User: What surface does this nanobody cover on its target, a bacterial MORN repeat variant?

Target: MLEKKEYANGQKVYELEDNVLTYFYEDATVKAKGPFVEDKMEGEWVFYRKTGDLWQVGHFKDNQKHGRWLRYSRDGEVEYDEHFENGKLLKKK

Starting nanobody: QLQLVESGGGLVQAGGSMRLSCAASRNIDIEEVGWHRQAPGKQRELVAKIFFLIIEYADSVKGRFTISRDNTKNTVYLQMNSLKVEDTAVYYCAAYDMETDQTYWGQGTQVTVSS

Predicted structure:
């Protein structure tokens, strides 16, 4: 269960609305966002750098990494590309 | 800038327990934070990592070490149980700071396990 939390400037640290959990930076830009259902991370989650560019896209199932997890450089190139199943890293070539 | 301050190291007898703390200067609720260690003459290695609600351990410490986070104190802990002489190392806290796109390291704390 998530309790309300704010930065010193009054900005929400996170917001849960309609089963979508969004985390923010202090300037209200989106830090991370994805489904949060029955107190669990589910589905596709997107993570952003402070500068607004995409850092990581991954999937959760029951609070565990599941499916593909991609991390991007500041140039938009893939730096990390792994696949998980029920929290377990699956080796790729 | 994200600042990390480690504490809790020292001398402990094999089989004993010790808890390390890493206090962050701001919110780290979903940041990737990890404990690393470096024994003399060896490369620094990951020991345990917490990312959001996900925890990973190196095989050598599974079942003996526990990483945890207290978000009310912006602090990450490493509880080390059943310590072995092989666990002797300088332990470092590291966090990837999404705000500055950089990894920050603490000063390190010596853990020495005597037989």
């Amino acid at each position: 269960m998530l309790e309300k939390k704010e930065y010193a400037n009054g900005q929400k640290v996170y917001e849960l609305e309609d089963n979508v959990l969004t985390y923010f930076y202090e300037d209200a830009t989106v830090k991370a966002k994805g489904p949060f259902v029955e107190d669990k991370m589910e589905g596709e989650w997107v993570f952003y750098r402070k500068t607004g560019d995409l850092w990581q896209v991954g999937h959760f199932k029951d609070n565990q990494k599941h499916g593909r997890w991609l991390r991007y450089s500041r140039d938009g190139e893939v730096e990390y590309d792994e696949h998980f199943e029920n929290g377990k890293l699956l080796k790729k070539k | 800038q994200l600042q990390l301050v480690e504490s809790g190291g020292g001398l402990v007898q094999a089989g004993g327990s010790m808890r390390l703390s890493c206090a962050a200067s701001r919110n780290i609720d979903i940041e990737e934070v990890g404990w690393h260690r470096q024994a003399p003459g060896k490369q620094r290695e990951l020991v345990a990592k917490i990312f959001f609600l996900i925890i990973e351990y190196a095989d050598s410490v599974k079942g003996r070490f526990t990483i945890s986070r207290d978000n009310t104190k912006n602090t990450v802990y490493l509880q080390m149980n059943s310590l072995k002489v092989e666990d002797t190392a300088v332990y470092y806290c590291a966090a990837y700071d999404m705000e500055t796109d950089q990894t920050y390291w603490g000063q390190g704390t010596q853990v020495t396990v005597s037989s």

Reply: It covers a sheet of aromatic side chains bordered by lysines and arginines. The structures and binding effects described here, however believable, are computed rather than measured. Numbering runs sequentially along each chain, with no antibody scheme. Mutated residues are always the binder's, and the partners they touch are the target's. Each variant is compared with the reference, the best design so far.

User: What about valine in place of Phe52 and tryptophan in place of Asp101?

Reply: In CDR2, Phe52 rests against Tyr23, Met41, Trp45 and Phe47; in CDR3, Asp101 forms salt bridges with Arg49 and Arg74. The pair is predicted to diminish binding greatly. No reliable pose emerges, so contacts cannot explain why.

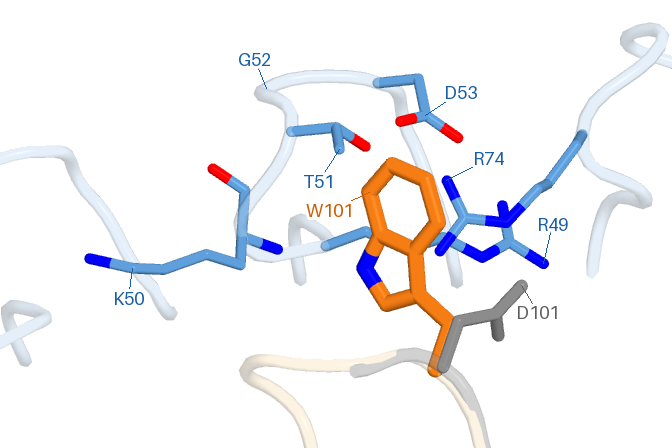
Tryptophan (orange) in place of Asp101 (gray), overlaid on the earlier pose near target Arg49 and Arg74 (blue). In every panel, a dashed line is a polar contact in that particular model; the text goes by what most predictions agree on, which may be fewer bonds.

User: And glycine in place of Asp29, with tyrosine in place of Phe52?

Reply: Asp29, in CDR1, pairs with Lys5, while Phe52 occupies that aromatic patch. Predicted binding hardly changes. The pose shifts, glycine has no lasting partner, and tyrosine trades Trp45 for Ala32, suggesting the patch accepts either ring.

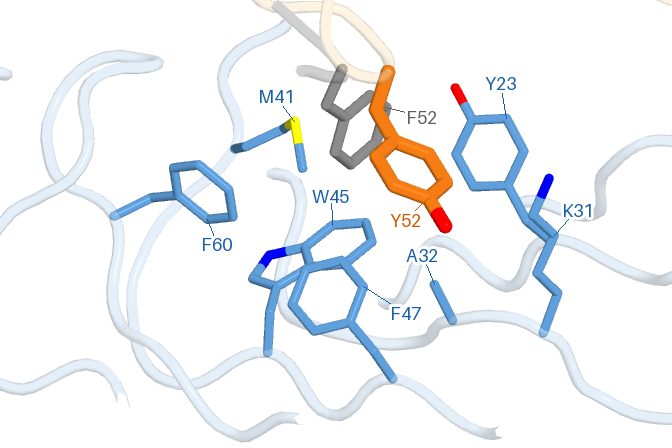
Tyrosine in place of Phe52, among target Tyr23, Met41 and Phe47.

User: What about serine in place of both Leu53 and Ile54, plus arginine in place of Met98?

Reply: In CDR2, Leu53 touches Met41, and Ile54 touches Phe60 and Lys65. Met98, in CDR3, meets Tyr25, Lys31 and Trp55. This variant is predicted to boost binding and becomes the reference. Ser53 hydrogen-bonds to Asn63's backbone, Ser54 to Gln64 and Lys65's backbone, and Arg98 to the backbones of Lys31 and Tyr48. Satisfying these polar groups probably helps, though no mutation earns individual credit.

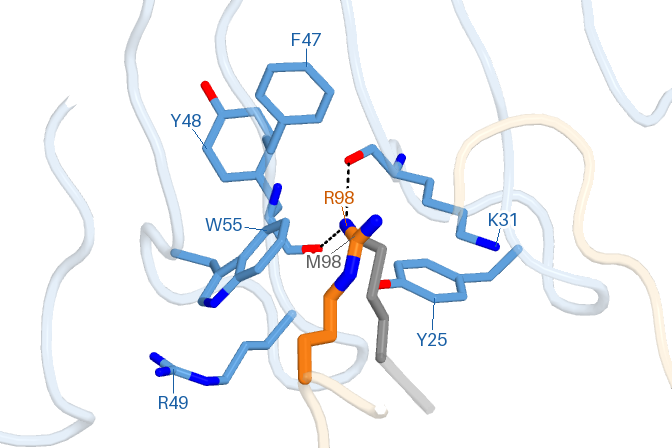
Arginine in place of Met98, near target Lys31, Tyr48 and Trp55.

User: And serine in place of Phe51, with methionine in place of Arg98?

Reply: Phe51, in CDR2, nestles among Phe47, Trp55, Lys65 and Trp69; Arg98 makes those backbone bonds. Together the mutations are predicted to diminish binding. Serine only grazes Lys65, and methionine packs without hydrogen bonding. Either loss could matter.

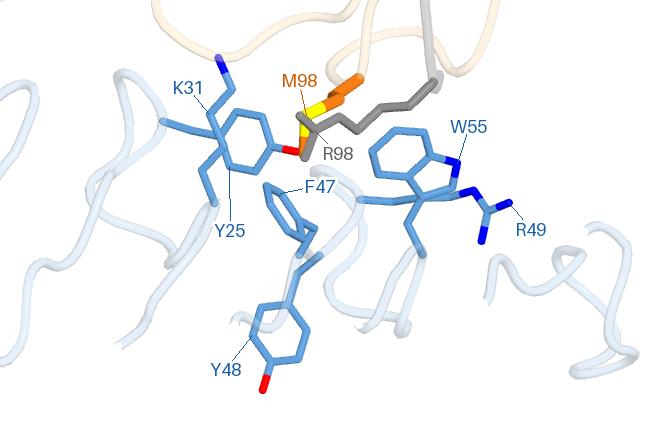
Methionine in place of Arg98, beside target Tyr25, Phe47 and Trp55.

User: How about aspartate in place of both Ile30 and Glu99, and glutamate in place of Arg98?

Reply: Ile30, in CDR1, touches Tyr23 and Lys31. Arg98 lies against Lys31, Arg49 and Trp55, and Glu99's contacts include a salt bridge to Arg74. Binding is predicted to stay about level. Asp30 keeps Tyr23, Glu98 hydrogen-bonds to Tyr25, and Asp99 pairs with Lys50, perhaps offsetting the lost bonds.

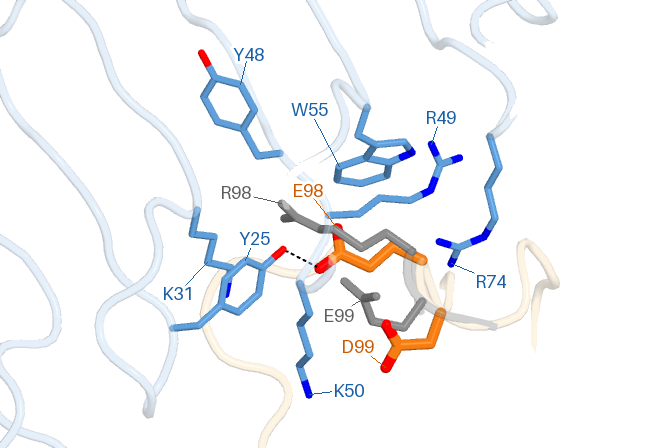
Glutamate in place of Arg98 and aspartate in place of Glu99, near target Tyr25, Lys50 and Arg74.

User: And asparagine in place of both Phe51 and Ser54?

Reply: Phe51 sits in its aromatic cluster, and Ser54 bonds to Gln64 and Lys65. This is predicted to diminish binding sharply. Asn51 merely brushes Lys65, while Asn54 touches it without serine's hydrogen bonds. The amides apparently replace neither the broad ring nor the compact hydroxyl.

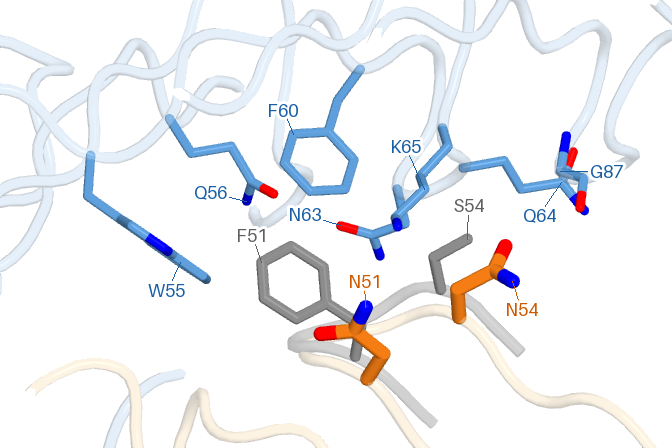
Asparagine in place of Phe51 and Ser54, near target Trp55, Gln64 and Lys65.

User: What about aspartate in place of Ile30 with tyrosine in place of Phe52?

Reply: Ile30 contacts Tyr23 and Lys31; Phe52's patch now includes Phe60. The combination is predicted to boost binding and is carried forward as the reference. Asp30 forms a salt bridge with Lys31, which binder Glu31 gives up, and Tyr52 keeps Tyr23, Met41 and Phe47. Binder Glu32 also gains a bridge to Lys65. Both mutations appear in earlier neutral variants, so their value seems to depend on context.

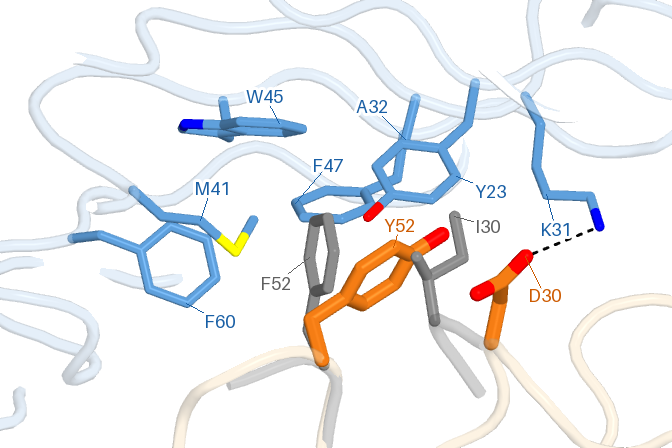
Tyrosine in place of Phe52 and aspartate in place of Ile30, near target Tyr23, Lys31 and Phe47.

User: And histidine in place of Ser53, with asparagine in place of Asp101?

Reply: Ser53 hydrogen-bonds to Asn63; Asp101 pairs with Arg49 but lies near the like-charged Glu79. These mutations are predicted to diminish binding. Histidine bonds to Tyr23 instead, and asparagine's partners include Arg49, Trp55 and Glu79. The new hydrogen bonds may not repay losing Asn63 and the salt bridge.

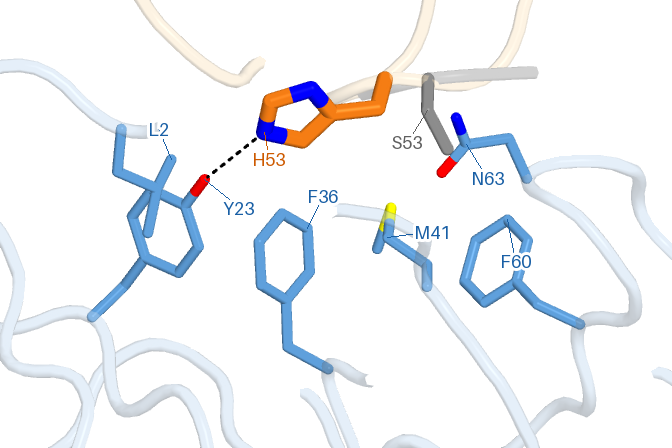
Histidine in place of Ser53, among target Tyr23, Phe36, Met41 and Asn63.

User: What about aspartate in place of both Glu32 and Tyr96, plus valine in place of Arg98?

Reply: Glu32, in CDR1, bridges Lys65 and Arg71. Tyr96, in CDR3, leans on Trp55 and Arg71, while Arg98 now bonds to Tyr25 and Tyr48's backbone. The variant is predicted to diminish binding. Asp32 keeps both bridges, Asp96 pairs with Arg71 but leaves Trp55, and valine cannot make side-chain hydrogen bonds. The CDR3 losses look the likelier cause.

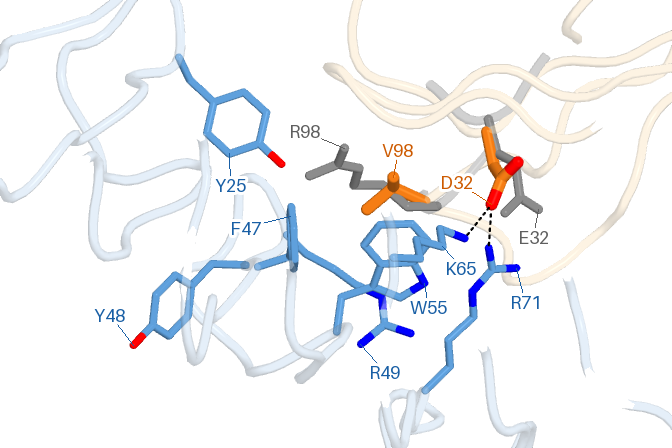
Valine in place of Arg98 and aspartate in place of Glu32, near target Trp55, Lys65 and Arg71.

User: And glycine in place of Phe51, valine in place of Ser54 and serine in place of Asp101?

Reply: Phe51 meets the aromatic cluster, Ser54 bonds along the target's Asn63 to Lys65 loop, and Asp101 pairs with Arg49. Predicted binding is greatly diminished. In a shifted pose, glycine holds nothing, valine touches only Phe60, and serine skims Glu79. Weakening three attachments together probably unsettles the interface.

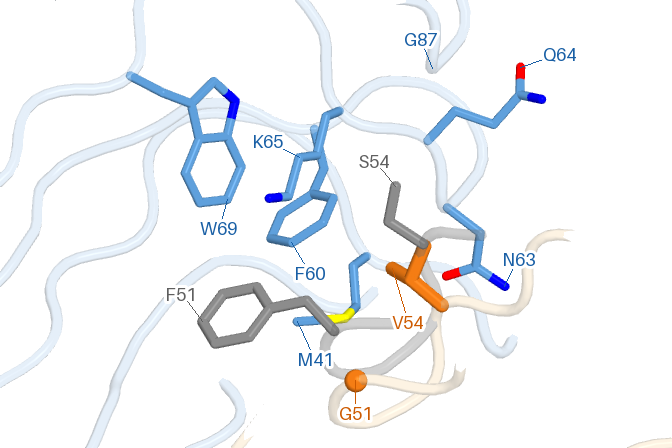
Valine in place of Ser54 and glycine in place of Phe51, near target Phe60, Lys65 and Trp69.

User: How about arginine in place of Asp29 and phenylalanine in place of Tyr52?

Reply: Asp29 pairs with Lys5; Tyr52 touches Tyr23, Met41 and Phe47. Little change in binding is predicted. Arginine finds Tyr7 and Val13, while phenylalanine keeps the ring's partners and adds Ala32. The Lys5 bridge appears dispensable.

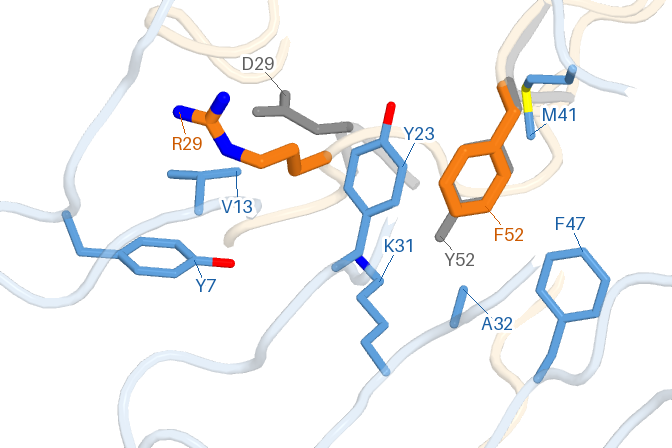
Phenylalanine in place of Tyr52 and arginine in place of Asp29, near target Tyr7, Val13 and Tyr23.

User: And leucine in place of Ile55, with aspartate in place of Glu56?

Reply: Both are in CDR2, where Ile55's backbone bonds to Gln64, and Glu56 touches Lys88 and bonds to Leu89's backbone. Binding is predicted to remain much the same. Leucine preserves the Gln64 bond, and aspartate pairs with Lys88, so these conservative swaps seem to do similar work.

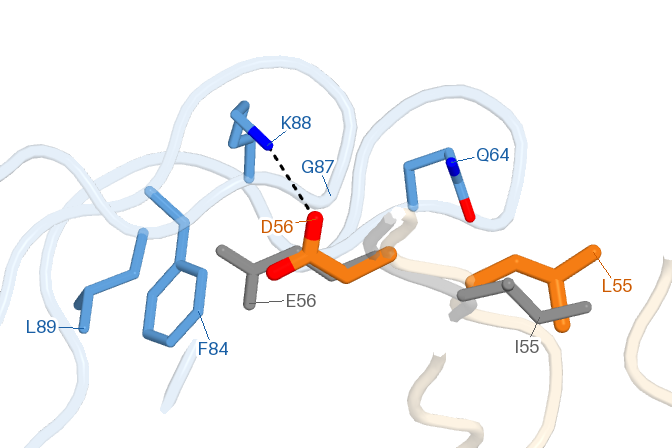
Aspartate in place of Glu56 and leucine in place of Ile55, beside target Gln64 and Lys88.

User: What about aspartate in place of Glu31 and tyrosine in place of Glu56?

Reply: Glu31, in CDR1, now lacks a stable partner; Glu56 meets Lys88 and Leu89. The pair is predicted to boost binding, making this the reference. Asp31 is also unengaged, while Tyr56 lies against Gly87 and Lys88. A ring covering glycine and lysine's hydrocarbon stem plausibly helps, although its effect is not isolated.

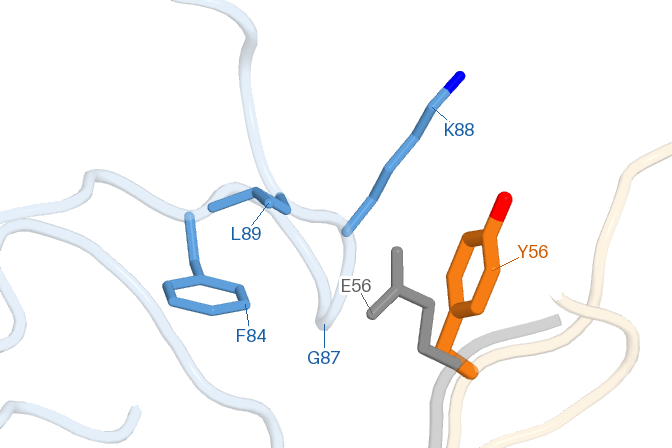
Tyrosine in place of Glu56, beside target Gly87 and Lys88.

User: And phenylalanine in place of Ser54, with asparagine in place of Tyr56?

Reply: Ser54 bonds along the Asn63 loop, and Tyr56 covers Gly87 and Lys88. This is predicted to diminish binding severely. Phe54 touches Gln64, Lys65 and Gly87 without hydrogen bonds, Asn56 scarcely reaches Gly87, and binder Ile55 loses its backbone bond. Added bulk may disturb the fit against the loop.

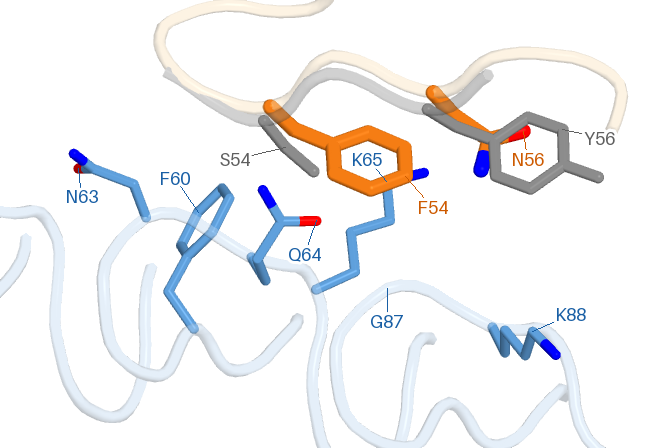
Phenylalanine in place of Ser54 and asparagine in place of Tyr56, near target Gln64, Lys65 and Gly87.

User: How about phenylalanine in place of Tyr52 and threonine in place of Ser54?

Reply: Tyr52 rests on Tyr23, Met41 and Phe47, while Ser54 holds the same loop. The mutations are predicted to diminish binding greatly. Phenylalanine retains those partners, but threonine touches Phe60 and Asn63 without serine's bonds. Since Phe52 is tolerated earlier, threonine's extra methyl group is the likelier problem.

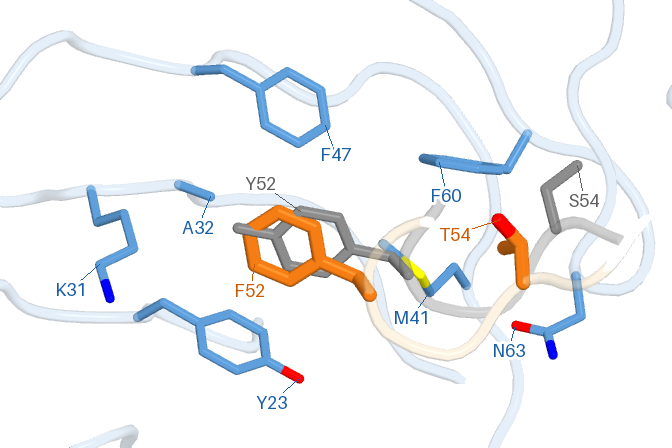
Phenylalanine in place of Tyr52 and threonine in place of Ser54, near target Tyr23, Phe60 and Asn63.

User: And glutamate in place of Arg98, with tyrosine in place of Glu99?

Reply: Arg98 bonds to Tyr25, Tyr48 and Arg49; Glu99 bonds to Lys50's backbone and pairs with Arg74. Predicted binding diminishes steeply. The pose moves, with Glu98 reaching Lys65 and Arg71, and Tyr99 meeting Trp55. Glu98 is tolerated earlier beside Asp99, so losing the acid at 99 may be decisive.

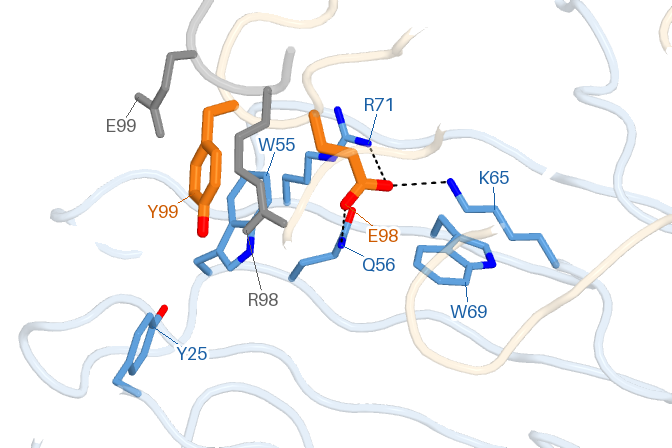
Glutamate in place of Arg98 and tyrosine in place of Glu99, near target Trp55 and Arg71, with the old binder overlaid on the new pose.

User: What about glycine in place of Ser54 and arginine in place of Glu99?

Reply: Ser54 grips the Asn63 loop, and Glu99 sits among Arg49, Lys50 and Arg74. This variant is predicted to diminish binding strongly. The binder shifts, leaving glycine faintly touching Met41 and Asn63, and arginine grazing Trp55. Both the missing hydroxyl and charge repulsion could contribute.

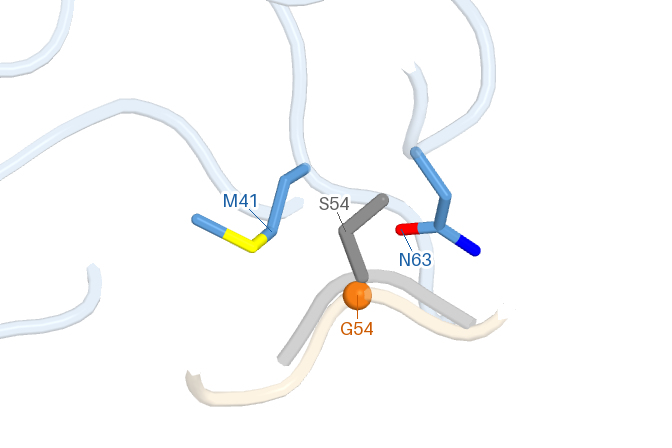
Glycine in place of Ser54, near target Met41 and Asn63, with the old binder overlaid on the new pose.

User: And glycine in place of Ser53, with phenylalanine in place of Tyr96?

Reply: Ser53 touches Met41 and bonds to Asn63; Tyr96 contacts Trp55 and Arg71. The pair is predicted to diminish binding. Phenylalanine keeps both partners, whereas glycine makes only glancing contact and neighbouring Ser54 loses its Gln64 bond. That points tentatively to position 53.

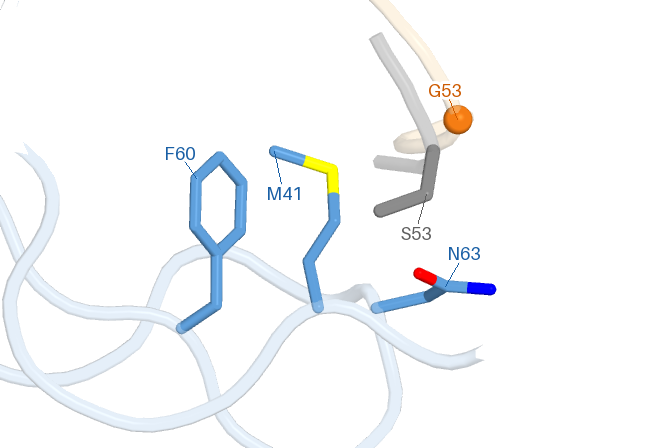
Glycine in place of Ser53, near target Met41, Phe60 and Asn63.

User: Which design comes out best overall?

Reply: The reference carrying Asp30, Asp31, Tyr52, Ser53, Ser54, Tyr56 and Arg98. Together these mutations are predicted to boost binding greatly over the start.

Final nanobody: QLQLVESGGGLVQAGGSMRLSCAASRNIDDDEVGWHRQAPGKQRELVAKIFYSSIYYADSVKGRFTISRDNTKNTVYLQMNSLKVEDTAVYYCAAYDRETDQTYWGQGTQVTVSS

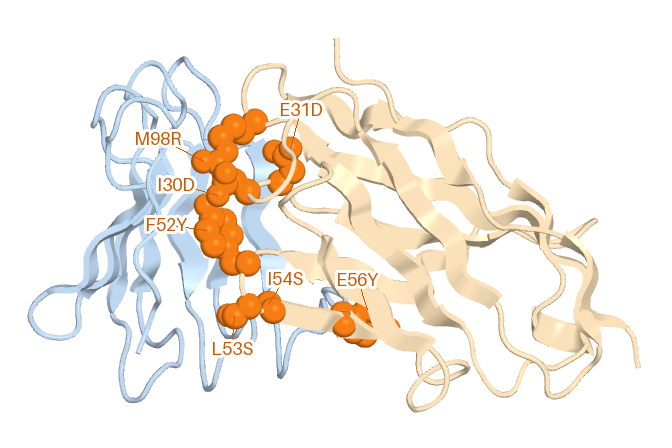
The final complex, with the target pale blue, the binder pale orange and side chains that differ from the start as orange spheres.

User: So what does this target want from a binder?

Reply: The predictions favor an interface centred on CDR2: phenylalanine at 51 and either phenylalanine or tyrosine at 52 against the aromatic sheet, serines at 53 and 54 bonding to the target's Asn63 loop, and tyrosine at 56 over Gly87 and Lys88. Around these, they favor acids at 30, 32 and 99 facing basic residues, a ring at 96, and a hydrogen-bonding side chain such as arginine at 98.

Because the mutations come in groups, individual roles remain inferences. Still, the predictions argue against removing the rings at 51 or 52, giving up the acid at 99, or replacing either serine, even with something as similar as threonine at 54.